# Fitting a helical minibinder to NADH-quinone oxidoreductase subunit E

The site posed a problem of mixed chemistry: aromatic and aliphatic side chains lay among acidic and polar groups, so a binder had to cover greasy surface without stranding hydrogen-bonding partners. The target was NADH-quinone oxidoreductase subunit E from Parvularculaceae, and the binder was a 76-residue miniprotein.

Target sequence: MTLASIIEPYVGKTGGLISALHAVQKEHGFLPEDTEAVAADVFNLTRAEVKGVISFYHDFKRAPQGETVVRVCAAEACQATGGRALVAALEKKFALKMGDTSASKDLTLEPVYCLGLCSCAPSAMVGDRLVARANADKIGAVVEKTKKERAS

Starting binder: GFIRRRLRIFKHFLDYLSEQLKQGGDLREIRRELREVRRRMRRIMRKYPGEMRKFARLIDMLFELRQKVEERLAAQ

This is the structural model for those sequences.
Amino acid sequence: MTLASIIEPYVGKTGGLISALHAVQKEHGFLPEDTEAVAADVFNLTRAEVKGVISFYHDFKRAPQGETVVRVCAAEACQATGGRALVAALEKKFALKMGDTSASKDLTLEPVYCLGLCSCAPSAMVGDRLVARANADKIGAVVEKTKKERAS
Amino acid sequence: GFIRRRLRIFKHFLDYLSEQLKQGGDLREIRRELREVRRRMRRIMRKYPGEMRKFARLIDMLFELRQKVEERLAAQ
């Protein structure tokens, strides 16, 4: 589907711009580079206005995600209970910085901000799987399990 | 200008959240996003106190949406 064909159905709808951007991200996994230009044209808005909406919303991704996504809780309470050390260990283990995707496109590390994980901190997710009281070894094991399940 | 663009951006978000609430969206997620919009609006109003009157409609919209979300959460 073209970007325009994804975006056009939202013209004239309340909150249509943000709904269209979510639809683009659902289809592609991220917002391709030309999304701003196409959305501005279709909605008859400036590119600056569309860019402002995209940059406001933390959930919009501007690059493809890896096949496996590791999300590490970055909430202030989780940082105080070992989250900073977990981030450092994961960056070393996977040779990636927080927010990056591996060159092979098999893994993304990214922060998540969640208020409900304090009792099981530090916490992370691998895809949809919660890893409570996480460390780099537990997360690595779940990543490998996920890769094996995908490969079969 | 700058303030007018910010007002339009905030309106996009409040319109979107209003539609999500109407369609039965995740109440806790909508509440979280309303808090983020409020936080960012307050930051701009503090930085530009001479422009605060321009935010009056958006403040009213945000307050109304917050009340609806809290009422629905309390009823659960």

Binder helix 1 initially lay across a mostly helical patch that included the target's Ile18, Glu49, Val53 and Phe56, while helix 2 met Phe56 and the adjoining loop residue Tyr57. All structures, and all verdicts on whether binding rose, fell or held, came from computation rather than measurement. Each mutant was made from the running best and compared with it.

## 1. F10I

The binder's Phe10, in helix 1, rested against target Phe56. The isoleucine mutant ranked higher and became the running best. Ile10 kept that contact, and binder Arg40 gained one with target Tyr57. An aromatic ring was apparently unnecessary here, though the contacts did not clearly explain the gain.

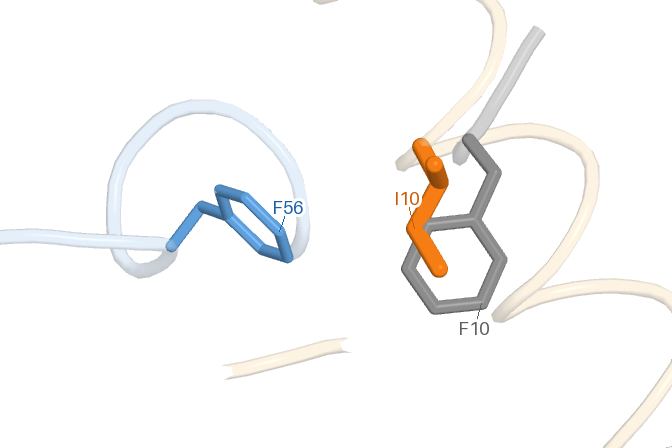
F10I beside target Phe56, with the old side chain gray, the new one orange and target residues blue. Dashes in these pictures mark polar contacts in a single prediction; the text counts only contacts that most of the models share.

## 2. I10Y+F13H+E33H

Binder Ile10 touched target Phe56, and Phe13 sat among the target's Ile18, Val53, Phe56 and Tyr57. In helix 2, Glu33 hydrogen-bonded to Tyr57 but lay near the like charge of target Asp59.

The mutant was superior by the score, and all three changes were carried forward. Tyr10 stayed on Phe56, while His13 touched Ile18 and Phe56 and hydrogen-bonded to the Val53 backbone. His33 lay against Tyr57, which gained a hydrogen bond from binder Glu29, although binder Arg32 lost a salt bridge to Asp59. Satisfying a backbone group and easing repulsion may both have helped, but no single change could be credited.

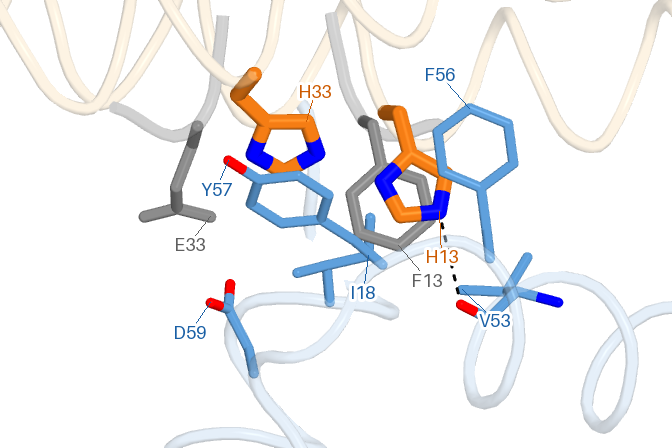
F13H and E33H with target Ile18, Val53, Phe56, Tyr57 and Asp59.

## 3. E29K

Binder Glu29, in helix 2, hydrogen-bonded to target Tyr57 and sat close to the similarly charged Asp59. Reversing its charge was predicted to be tolerated, and the running best stood. Lys29 made no lasting target contact, so the lost bond and the relieved repulsion may have offset each other.

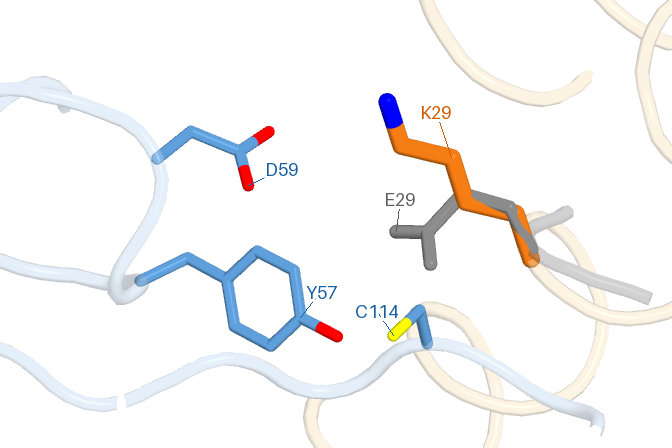
E29K with target Tyr57, Asp59 and Cys114.

## 4. H33I

The binder's His33 leaned on target Tyr57. Isoleucine brought a large predicted loss and was discarded. Ile33 still touched Tyr57, as binder His13 and Tyr16 now did, but the hydrogen bonds from His13 to target Val53 and from Glu29 to Tyr57 disappeared. The branched hydrophobe seemed to disturb the surrounding polar contacts.

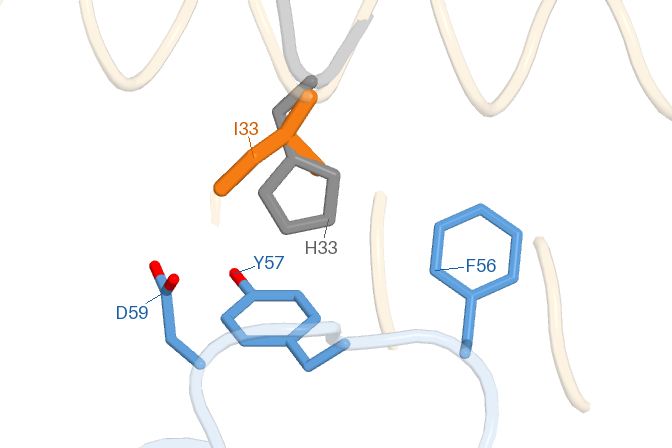
H33I with target Phe56, Tyr57 and Asp59.

## 5. D15P

Binder Asp15, in helix 1, touched Thr14 in a target loop. The proline mutant ranked far lower, and its position on the target could not be modelled reliably. Proline lacks the backbone amide hydrogen that a helix needs, so it probably distorted this interface helix.

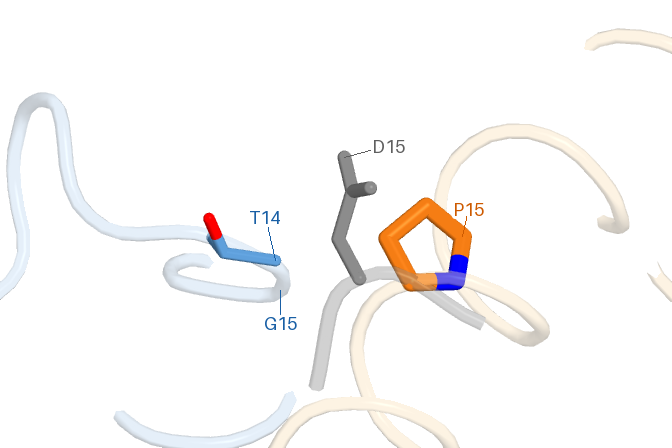
D15P with target Thr14 and Gly15.

## 6. V37S

Val37, in binder helix 2, pressed against target Phe56. Serine was predicted to be severely damaging. Ser37 only grazed the ring, His13 lost its contact with target Ile18 and its bond to Val53, and Glu29 let go of Tyr57. Valine's nonpolar bulk likely helped seat both helices around Phe56.

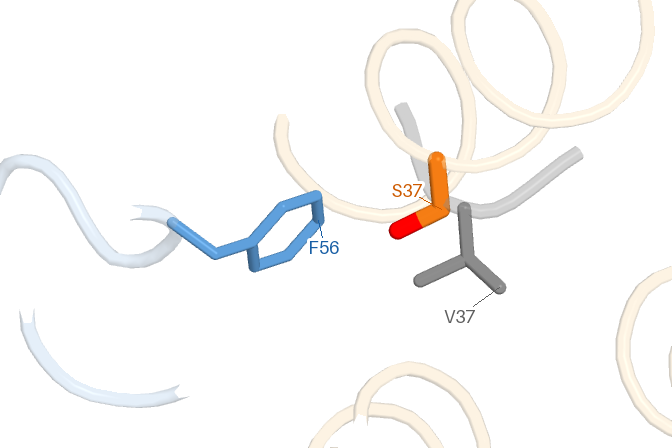
V37S beside target Phe56.

## 7. E36H

Binder Glu36, in helix 2, lay against the target's Phe56 and Tyr57. Histidine was predicted to be advantageous, and this mutant became the running best. His36 kept both contacts and added a hydrogen bond to the Phe56 backbone. Imidazole can lie against aromatic rings and donate to a backbone carbonyl, which plausibly suited this spot better than a carboxylate.

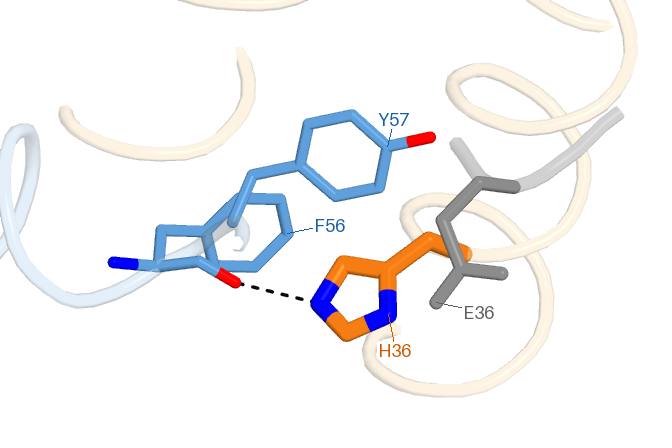
E36H with target Phe56 and Tyr57.

## 8. H12I+E29W+R40L

In helix 1, binder His12 touched the target's Leu17, Glu49 and Val53, hydrogen-bonding to Glu49. In helix 2, Glu29 bonded to target Tyr57 and Arg40 rested on Phe56.

The combination was far inferior by the score and was dropped. Ile12 reached only target Ile18, Trp29 met Tyr57 and hydrogen-bonded to Asp59, and Leu40 stayed on Phe56. Binder Ile9 shifted from target Gly52 and Phe56 toward Glu49. Losing the His12 bond may have unseated helix 1, but the changes were not separated.

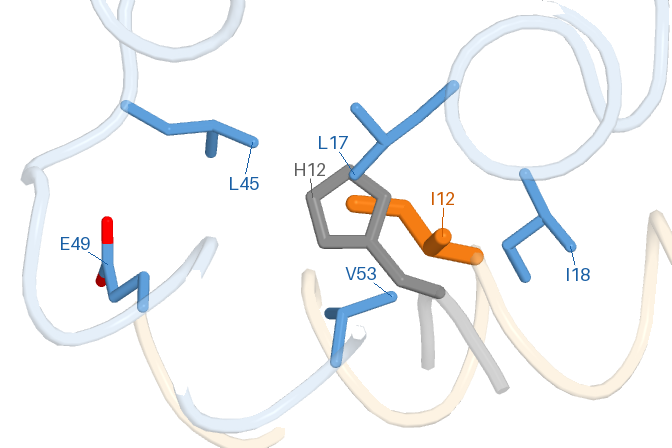
H12I with target Leu17, Ile18, Leu45, Glu49 and Val53.

## 9. H13V

Binder His13 contacted the target's Ile18, Val53 and Phe56 and hydrogen-bonded to the Val53 backbone. The valine mutant ranked lower. Val13 touched Ile18, Phe56 and Tyr57, but its side chain could form no hydrogen bond, and the bonds made by binder Glu29 and His36 also vanished. This suggested that His13 supplied a polar anchor that nonpolar contact could not replace.

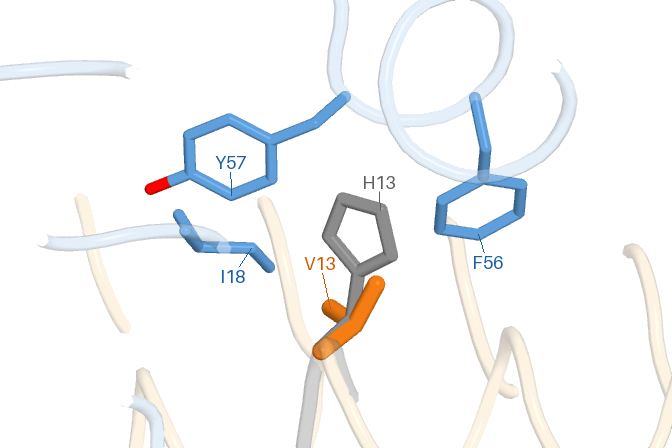
H13V with target Ile18, Phe56 and Tyr57, the old binder laid onto the new pose.

## 10. Y16I

Tyr16, in binder helix 1, spanned the target's Ile18, Ser19 and His22 and hydrogen-bonded to His22. The predicted loss with isoleucine was large, and no dependable binding arrangement emerged. The shorter side chain presumably lacked both the reach and the hydroxyl needed for this partly polar patch.

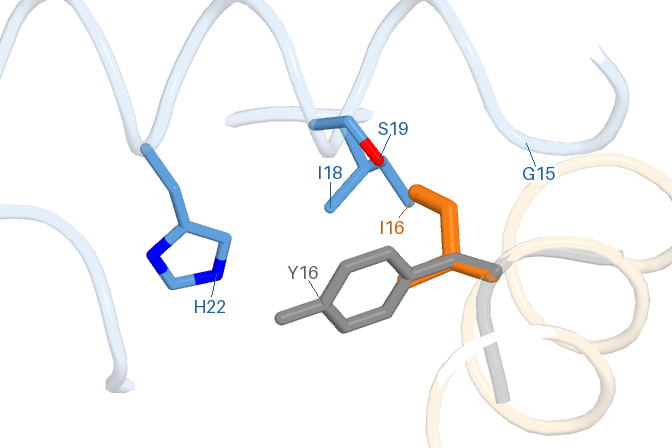
Y16I with target Gly15, Ile18, Ser19 and His22, the mutant laid onto the earlier design's pose.

## 11. E29I

Binder Glu29 still bonded to target Tyr57 near Asp59. Isoleucine was inferior by the score. Ile29 had no persistent contact with the target, and binder His13 picked up Tyr57. Since lysine had given up the same bond without penalty, the cause may have been a branched hydrophobe at a polar edge. The contacts did not settle it.

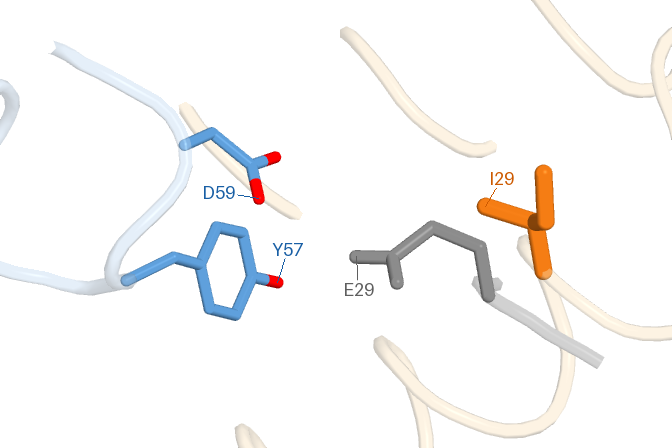
E29I with target Tyr57 and Asp59.

## 12. R32L

Binder Arg32, in helix 2, reached Tyr113 in a target loop. The leucine mutant ranked about level and was not adopted. Leu32 touched neighboring Cys114 instead, apparently trading one peripheral contact for another of similar worth.

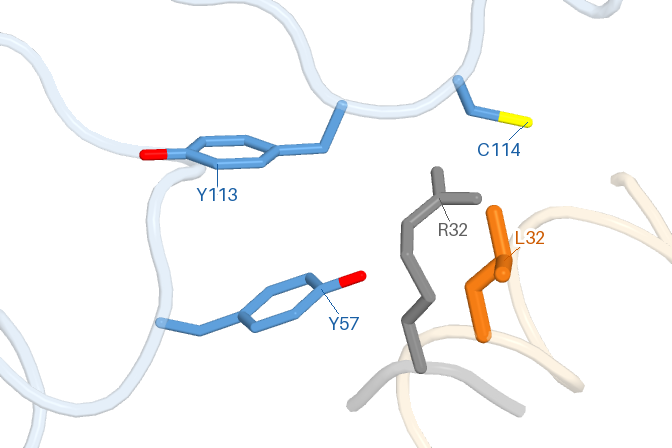
R32L with target Tyr57, Tyr113 and Cys114.

## 13. D15E

The binder's Asp15 sat against target Thr14. Glutamate was predicted to be neutral, leaving the running best in place. Glu15 preserved both the contact and the charge. Unlike proline, it fits a helix well, which suggested that backbone shape mattered more here than side-chain length.

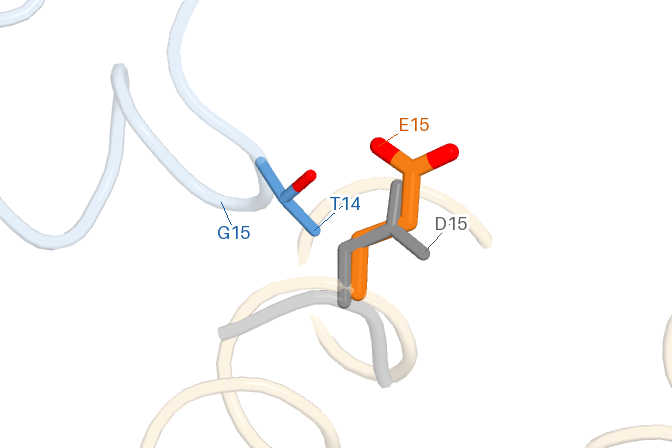
D15E with target Thr14 and Gly15.

## 14. H33F

Binder His33 lay against target Tyr57, with a backbone hydrogen bond joining the two residues. The phenylalanine mutant ranked far lower. Phe33 kept touching Tyr57, but that bond was lost, along with those made by binder His13 and Glu29. A ring alone seemed insufficient, and histidine's smaller size or polarity probably mattered.

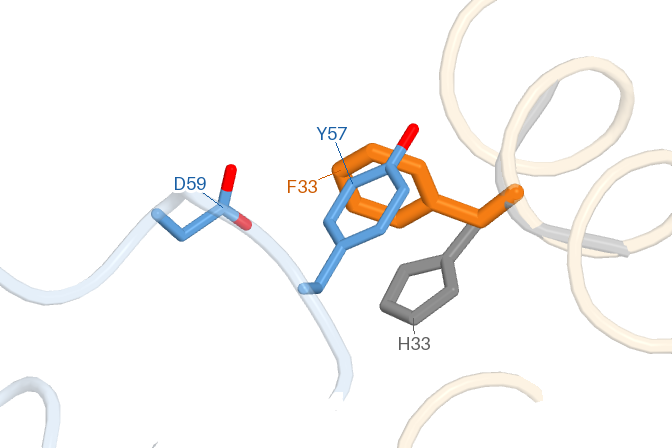
H33F with target Tyr57 and Asp59, the old binder laid onto the new pose.

## 15. I9L+H36N+R40S

Ile9, in binder helix 1, covered the target's Gly52, Val53 and Phe56. His36 touched Phe56 and Tyr57 and bonded to the Phe56 backbone, while Arg40 also rested on Phe56.

Together the changes were predicted to be severely damaging. Leu9 lost Gly52, Asn36 retained only Tyr57, and Ser40 remained on Phe56. Binder His13 came away from Val53, although Arg32 gained a hydrogen bond to Tyr57. A looser fit around Phe56 was a likely cause, with each change's share unknown.

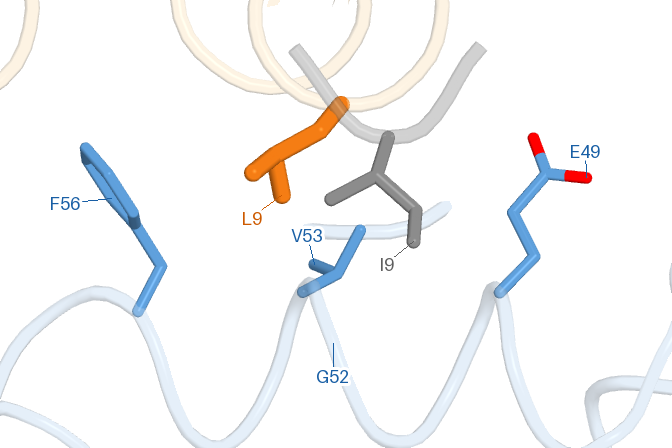
I9L with target Glu49, Gly52, Val53 and Phe56.

## 16. H33R

Binder His33 held target Tyr57 through close contact and a backbone hydrogen bond. Arginine gave a predicted loss. Arg33 kept both interactions and added a salt bridge to target Asp59, yet binder Ile9 lost Phe56 and Glu29 lost its bond to Tyr57. Arginine fared less badly than the hydrophobes, consistent with a preference for a polar residue of compact shape.

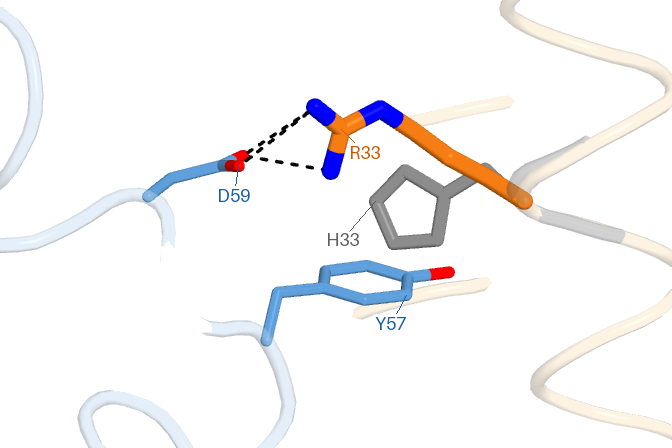
H33R with target Tyr57 and Asp59, the old binder laid onto the new pose.

## 17. R28V

Arg28, in binder helix 2, had no regular contact with the target. The valine mutant was equivalent by the score and was not kept. Val28 made none either, so this position probably lay outside the working interface.

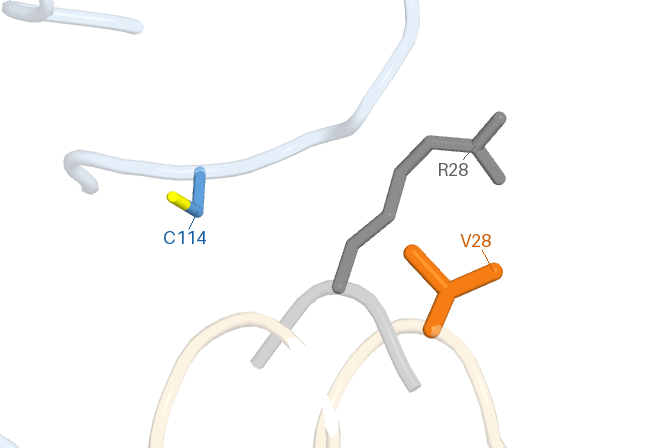
R28V with target Cys114.

## 18. Y10F

Binder Tyr10 rested on target Phe56. Removing its hydroxyl was predicted to be tolerated, and tyrosine stayed in the running best. Phe10 made the same contact, implying that the hydroxyl added little. Isoleucine's earlier advantage over phenylalanine, seen with different neighbors, remained unexplained.

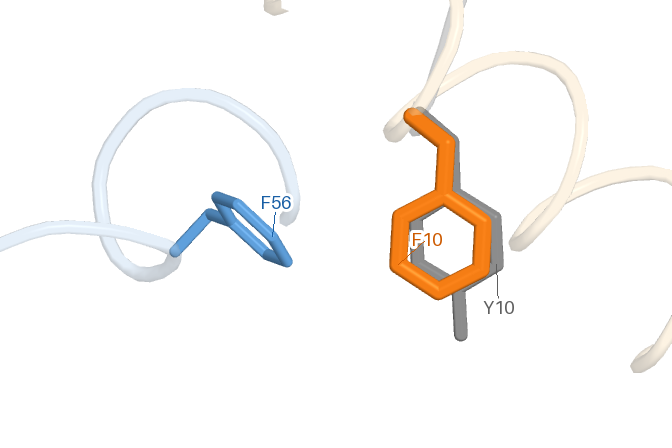
Y10F beside target Phe56.

## 19. Y10G+R32L+R40Y

The binder's Tyr10 and Arg40 both touched target Phe56, and Arg32 touched Tyr113. This mutant ranked lower and was set aside. Gly10 lost its hold on the target, Leu32 merely brushed Tyr57, Tyr113 and Cys114, and Tyr40 stayed on Phe56. Binder His13 lost side-chain packing against Val53, and Glu29 lost its bond to Tyr57. Because R32L alone had been neutral, suspicion fell on the other two changes, particularly glycine, which removes a side chain and tends to weaken helices.

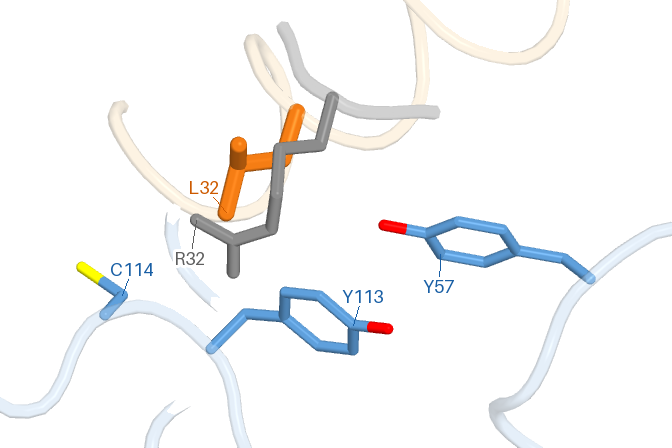
R32L with target Tyr57, Tyr113 and Cys114.

## The final design and what the target wanted

The overall best was mutant 7, which differed from the start by F10Y+F13H+E33H+E36H. It ranked far higher than the starting binder, and its interface was modelled with confidence.

Final binder: GFIRRRLRIYKHHLDYLSEQLKQGGDLREIRRHLRHVRRRMRRIMRKYPGEMRKFARLIDMLFELRQKVEERLAAQ

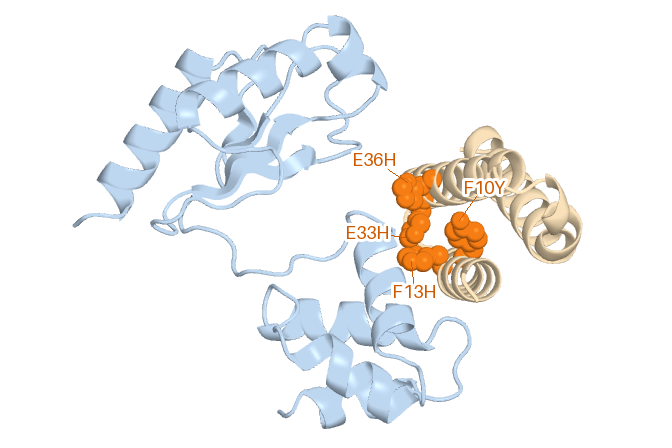
The whole final complex, with the target pale blue, the binder pale orange and side chains that differ from the start as orange spheres.

The predictions favored nonpolar cover around target Phe56, combined with hydrogen bonds to the nearby backbone. Binder Val37 supplied compact hydrophobic bulk, joined by Ile9 and a ring or branched side chain at position 10. Histidine was preferred at binder positions 13, 33 and 36, where it met the target's aromatic rings while accommodating polar contacts to Val53, Tyr57 and Phe56, respectively. Binder Tyr16 gave the reach and hydrogen bonding suited to the patch around target His22.

The binder's Arg8 and His12 paired with target Glu49, and Arg40 flanked Phe56, but neither these nor Ile9 were changed singly. There was more freedom at binder positions 28 and 32, and either charge was accepted at 29.

The predictions disfavored proline at 15, serine at 37, and aliphatic replacements at 13, 16, 29 and 33. Phenylalanine and arginine at 33 were also disfavored, the latter despite a new salt bridge. Above all, they argued against changes that disturbed the hydrogen bond from binder His13 to the target's Val53 backbone, which was missing in many of the poorest mutants.